Designing a minibinder against SmtB

The target is the HTH-type transcriptional repressor SmtB.

Target sequence: MAKRSPSKTCDSTPVKLTADPTAETFAKLAWAIAHPARVQIVRLLIGRKACICGEIVDCLPLAQSTVSQHLKILKESGLIQGEVDGPKVCYCINSDKLEQLKTLVAGL

Starting binder sequence: MTRRELREKLEEYKAEVKEEYERLGVSPQLAMNALYDLADAAHAYLKENSERGARILNRVFTEMVDRMTAEEAYENFDEYIEDFKDELERRVFA

Predicted complex (target, then binder):
Amino acid sequence: MAKRSPSKTCDSTPVKLTADPTAETFAKLAWAIAHPARVQIVRLLIGRKACICGEIVDCLPLAQSTVSQHLKILKESGLIQGEVDGPKVCYCINSDKLEQLKTLVAGL
Amino acid sequence: MTRRELREKLEEYKAEVKEEYERLGVSPQLAMNALYDLADAAHAYLKENSERGARILNRVFTEMVDRMTAEEAYENFDEYIEDFKDELERRVFA
């Protein structure tokens, strides 16, 4: 018995997982928003259509220490940008990265 | 708020977070998300019962996450949860 039923649903040729920079970018951006708090931070920044200077934590029912971690993750992904403005940090959506993420999702 | 009351609440939040984490599938990213959710639940309780305790929570959690990676949290998940609970209780009632 060398062979079973020919009910395959996949091409027998393996998918190459290396050297696909769009998949890598997509995975990094998806990971950045893989928590409800990070989704809400992004929605907040999009809805304001401007940078938020001051305490984003005031808009969220979350510990300041967890909000700081979420902002760090979002900033490291490039999805948001943070700038020091005197005693405040201002956070803005990165419109180019946001559009890139939307395009990647649409291409699935 | 008594020491026993805080301990019991932290056990309740731990159980809720672990149930969700196990239901969603276990990964380094989900382990970190579970730790955030535990900290947020405990913070909400402390905000209503001990504002000093809520400030202590922020310090304890920051110190913990500054010393770990997501992979470390995943591999040692139960240990980090217990260390967080124990350190928080200890410092709130120190």

Every complex described here is a computed model, and every binding outcome is a prediction drawn from such models rather than a measurement.

We begin with the binder replacements D40F + H43V, both in helix 2. D40 rests against target L62 and T66 and hydrogen bonds to T66 and the A63 backbone, while binder H43 touches A63. With this pair, predicted binding weakens sharply, and the starting binder remains the baseline. No reliable pose emerges, plausibly because phenylalanine cannot make the aspartate's hydrogen bonds.

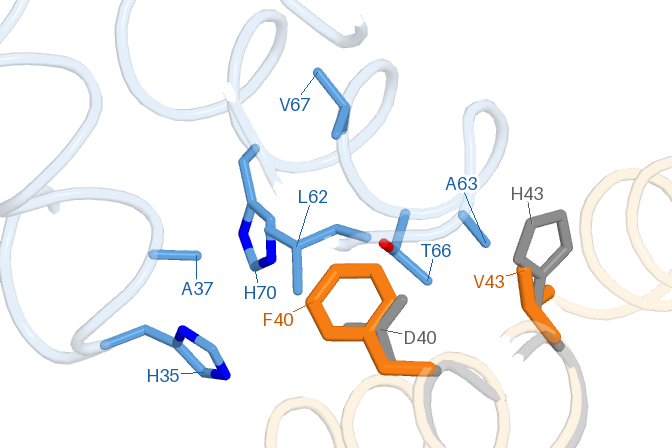
D40F + H43V overlaid on the baseline pose near target L62, A63 and T66, with old side chains gray, new ones orange and target residues blue. The close-ups each come from a single predicted structure, whose polar contacts are dashed; a bond that most other predictions lack is treated as absent in the text.

D40Y + H43F alters the same contacts. The short version: likely much worse binding. The binder again cannot be placed with confidence, suggesting that tyrosine's hydroxyl, on its bulky ring, is no substitute for a compact carboxylate.

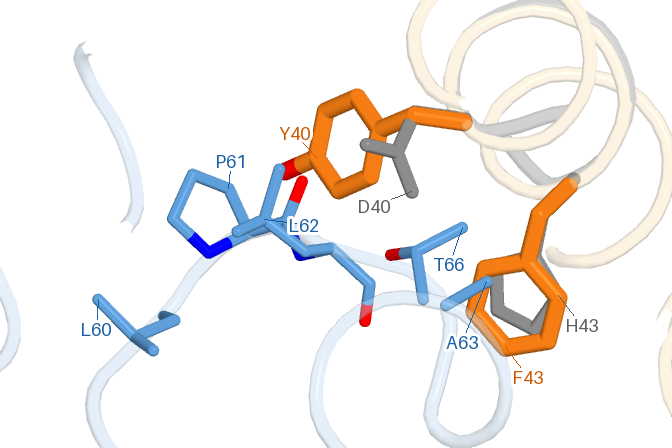
D40Y + H43F overlaid on the baseline pose near target L62, A63 and T66.

In H43F + V65A, the old residues touch target A63 and, from helix 3, target Q69. If these replacements are made, the binder is expected to bind better, so both enter the baseline. F43 reaches target L62 as well as A63, A65 keeps the Q69 contact, and binder N33 gains a hydrogen bond to target R38. Nonpolar packing against leucine may help, though neither replacement is tested alone.

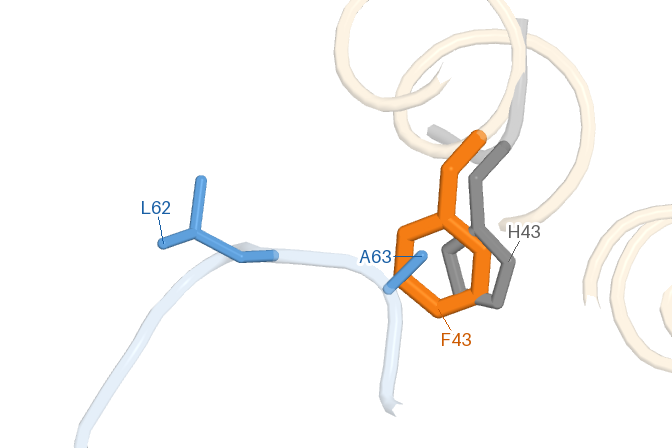
H43F beside target L62 and A63.

Q29N + F43L + T62N changes residues that respectively lie against target W31, cover L62 and A63, and graze S65. Of baseline and variant, the better predicted binder is the baseline, by far. The variant has no dependable pose; shortening two packing side chains may be the cost.

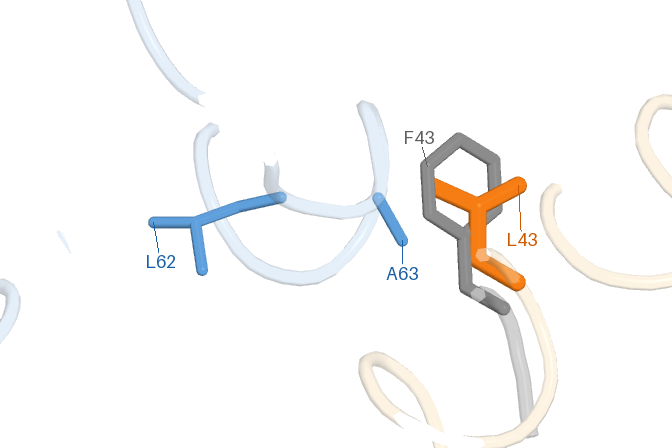
F43L beside target L62 and A63.

Next comes E16I + Y36I. E16, in helix 1, has no stable target contact, while Y36, in helix 2, lies against target Q69, H70 and I73. This variant is a stronger predicted binder and becomes the baseline. I36 trades I73 for target T66, and target Q69 now meets binder F61 instead of A65. A compact, branched hydrophobic residue may fit this target helix more snugly.

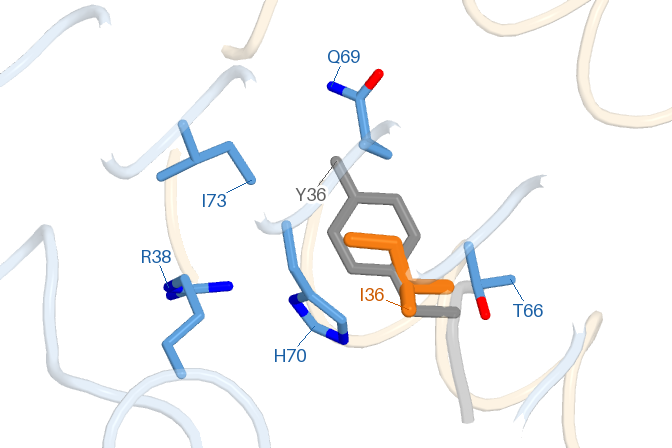
Y36I among target T66, Q69, H70 and I73.

P28T + M68L replaces a helix 2 proline with no lasting target contact and a loop methionine that brushes target K72. With these, predicted binding drops steeply. Neither new residue holds onto the target, so the contacts explain little.

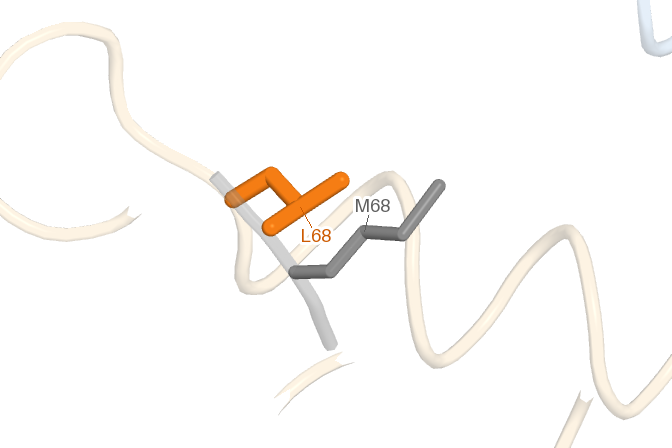
M68L, with no target residue near enough to draw.

P28W + L57H changes that proline and a helix 3 leucine that skims target A63 and S65. In short, binding is likely much worse. No trustworthy pose results. Proline may shape the start of helix 2, and a polar histidine may disturb packing around helix 3.

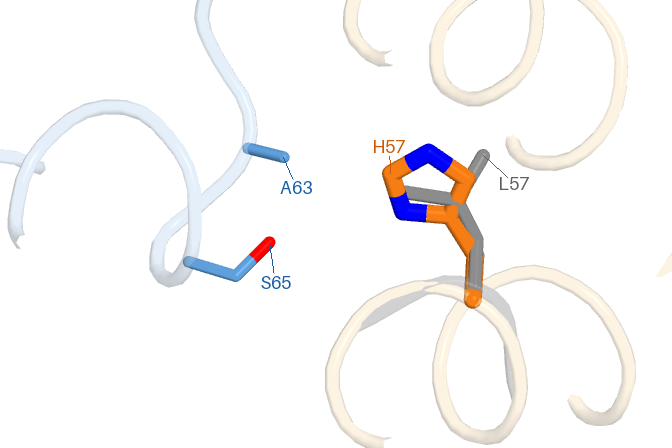
L57H near target A63 and S65.

P28G + D40M removes the proline along with the aspartate that bonds to target A63 and T66. If both are replaced, the binder is predicted to bind far worse. Its placement becomes uncertain. Methionine cannot reproduce those hydrogen bonds, and glycine may loosen the helix.

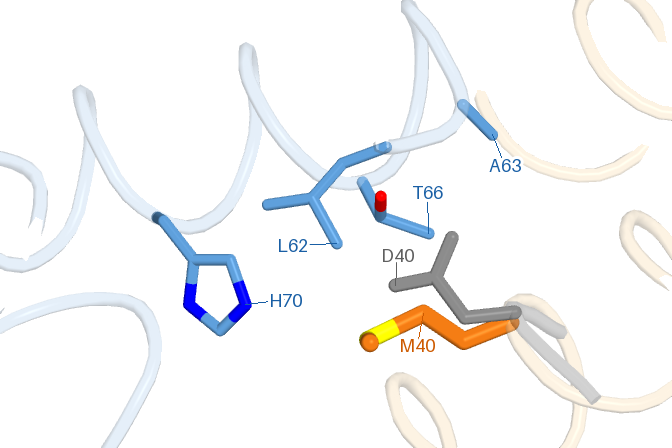
D40M among target L62, A63, T66 and H70.

P28Y + N33D pairs the proline position with helix 2's N33, which touches target H35 and hydrogen bonds to R38 and the A34 backbone. Of the two designs, the predictions strongly prefer the baseline. D33 keeps the H35 contact and forms a salt bridge with R38, but loses the backbone bond, perhaps because aspartate lacks an amide donor. Losing the proline could also be responsible.

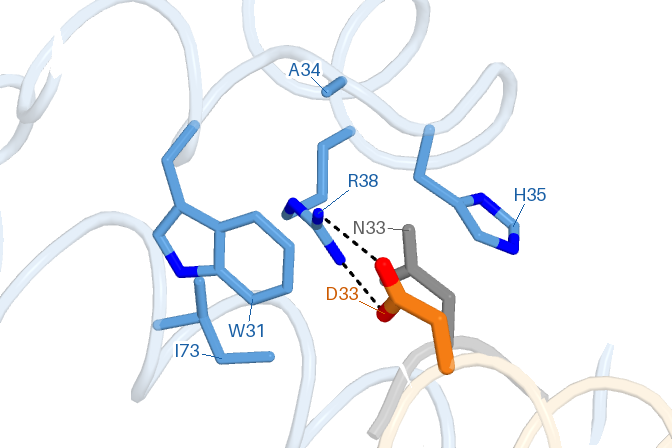
N33D near target A34, H35 and R38.

In S27L + L57Q, the loop serine has no regular target partner, and the leucine lightly touches target A63 and S65. This variant is computed to be a much weaker binder than the baseline. Contacts at both positions are unchanged and leave the loss unexplained.

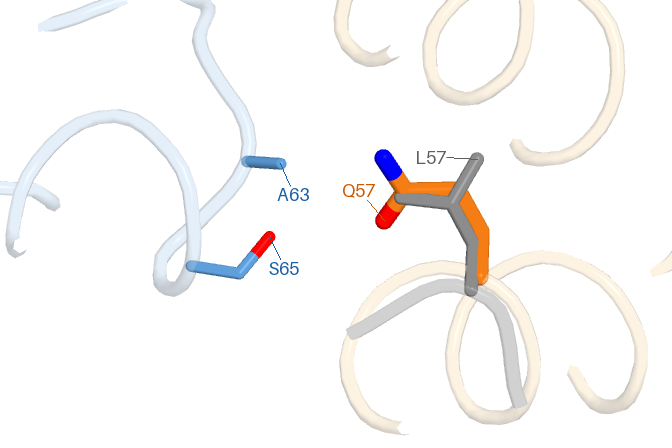
L57Q near target A63 and S65.

F43H + M68Y replaces the ring covering target L62 and A63 and the methionine near target K72. With this pair, modeled binding weakens. H43 retains only A63, and Y68 finds no steady partner. Binder F61 loses target Q69, although binder N33 picks up target W31. The result fits a benefit from covering L62.

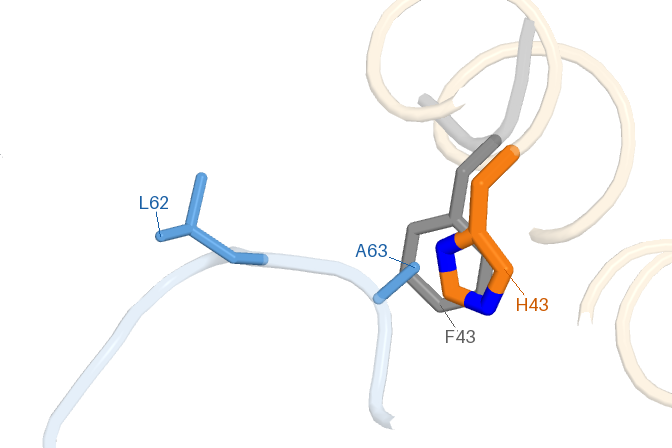
F43H beside target L62 and A63.

V26G + Q29H + R59E spans a loop and helices 2 and 3. Only Q29 engages the target, lying against W31 and hydrogen bonding to its backbone. The short version: likely better binding, and all three carry forward. H29 keeps the packing without the hydrogen bond. Its ring may suit tryptophan, but G26 and E59, though off the interface, could contribute indirectly.

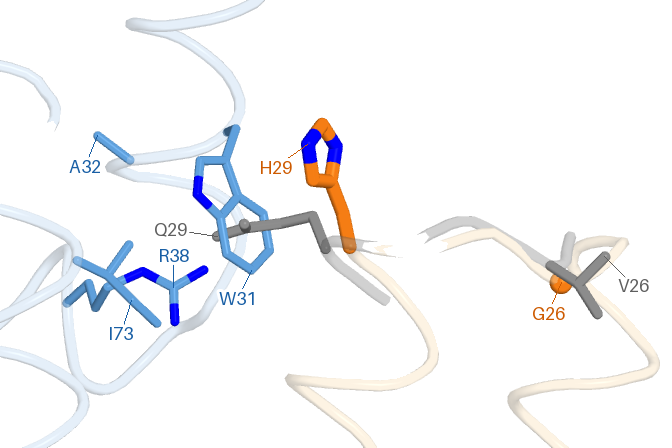
Q29H + V26G with target W31, A32, R38 and I73.

Now consider N33T + L57I. N33 touches target W31 and H35 and bonds to A34 and R38, while binder L57 grazes target A63 and S65. If these replacements are made, binding is expected to worsen. T33 only brushes W31 and H35, I57 only brushes S65, and binder M32 shifts from target Q69 to I73. Threonine is probably too short to keep asparagine's hydrogen bonds.

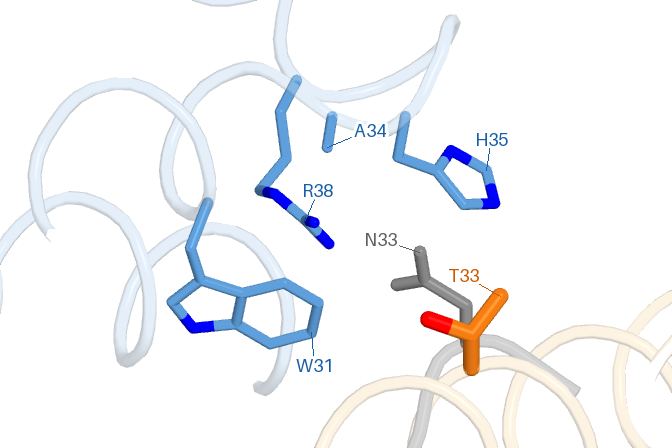
N33T near target W31, A34, H35 and R38.

S27N + M64R changes a loop residue and a helix 3 residue, neither in steady contact with the target. Between this variant and the baseline, the better predicted binder is the variant, which becomes the new baseline. N27 now rests on target W31, while R64 stays out of contact. Fuller coverage of the tryptophan is a plausible reason.

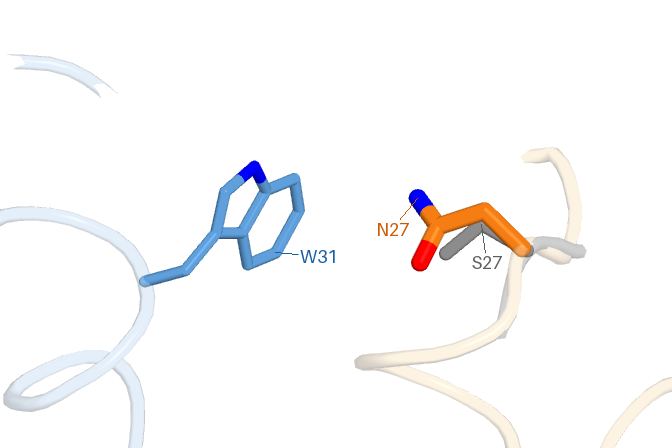
S27N beside target W31.

H29Y + N33I replaces the histidine on target W31 and the asparagine serving target A34, H35 and R38. The variant is predicted to be far weaker than the baseline. It settles into no convincing pose. Isoleucine's side chain cannot hydrogen bond, and tyrosine may crowd W31.

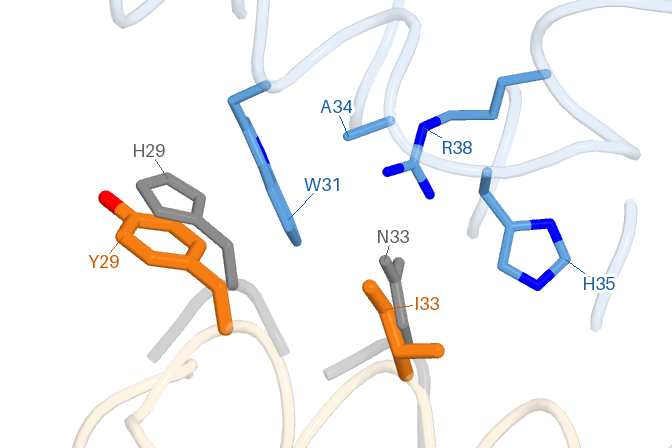
N33I + H29Y near target W31, A34, H35 and R38.

N58Q + D66N lies in helix 3. N58 hydrogen bonds to the backbone of target Q64 and S65 and to the S65 side chain, and binder D66 just reaches target K72. With these replacements, predicted binding declines. Q58 keeps the backbone bonds and adds contact with target A63 but loses the side-chain bond, while N66 has no steady contact. The longer amide may align less well with the serine.

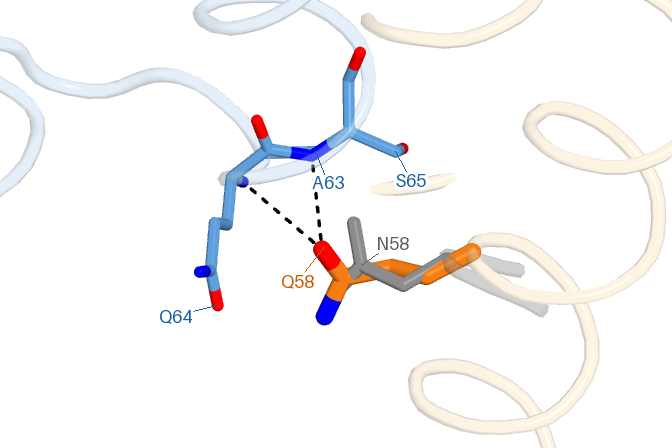
N58Q beside target A63, Q64 and S65.

In A39V + F61M, helix 2's alanine skims target T66, and helix 3's phenylalanine spans target S65, T66 and Q69. Put briefly, binding is likely worse. V39 presses on T66, but M61 keeps only S65, suggesting that a flexible chain covers this surface less well than a broad ring.

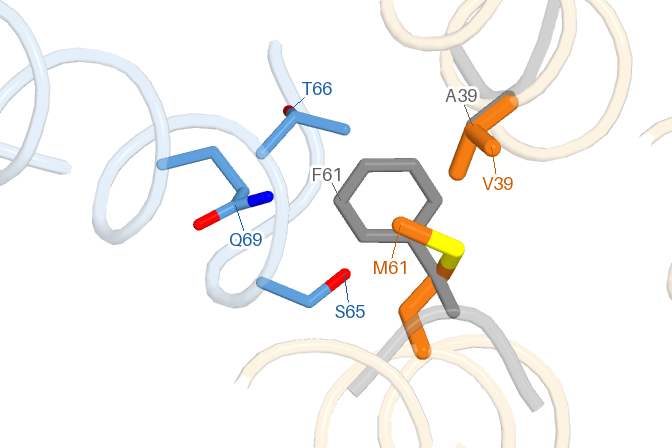
F61M + A39V against target S65, T66 and Q69.

F43L + L57I changes the ring on target L62 and A63 and the leucine bordering target A63 and S65. If this pair is introduced, the binder is predicted to bind worse. L43 keeps both partners, and I57 merely grazes S65. Leucine may offer less packing surface than phenylalanine, or isoleucine may sit poorly in helix 3.

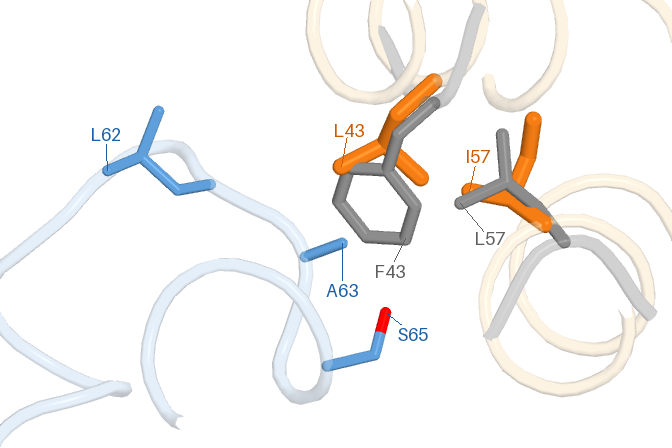
F43L + L57I near target L62, A63 and S65.

The best design overall carries E16I + V26G + S27N + Q29H + Y36I + H43F + R59E + M64R + V65A. It is predicted to bind far better than the start, with a confidently modeled interface.

Final sequence: MTRRELREKLEEYKAIVKEEYERLGGNPHLAMNALIDLADAAFAYLKENSERGARILNEVFTERADRMTAEEAYENFDEYIEDFKDELERRVFA

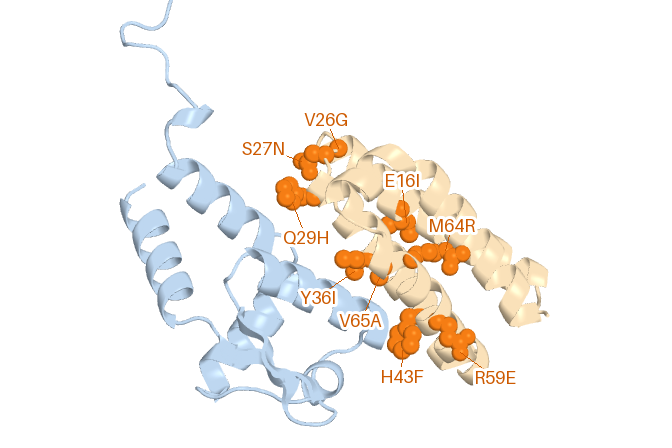
The final complex, with the target pale blue, the binder pale orange and side chains that differ from the start as orange spheres.

Against SmtB, the predictions favor short polar side chains at the binder's hydrogen-bonding positions: N33 for target A34 and R38, D40 for target A63 and T66, and N58 for target Q64 and S65. Binder D37 also bonds to target H35, but is never varied. Around these, they favor a compact hydrophobic I36 against target T66, Q69 and H70, an aromatic F43 over target L62 and A63, and an aromatic F61 across target S65, T66 and Q69. Binder N27, H29 and L30 gather around target W31.

The predictions argue against bulky residues at binder position 40, giving up either hydrogen-bonding asparagine, and shrinking either phenylalanine. Designs that replace P28, L57 or M68 also fare worse, although these residues have little or no target contact. Because every design combines replacements, each preference for a single position remains an inference.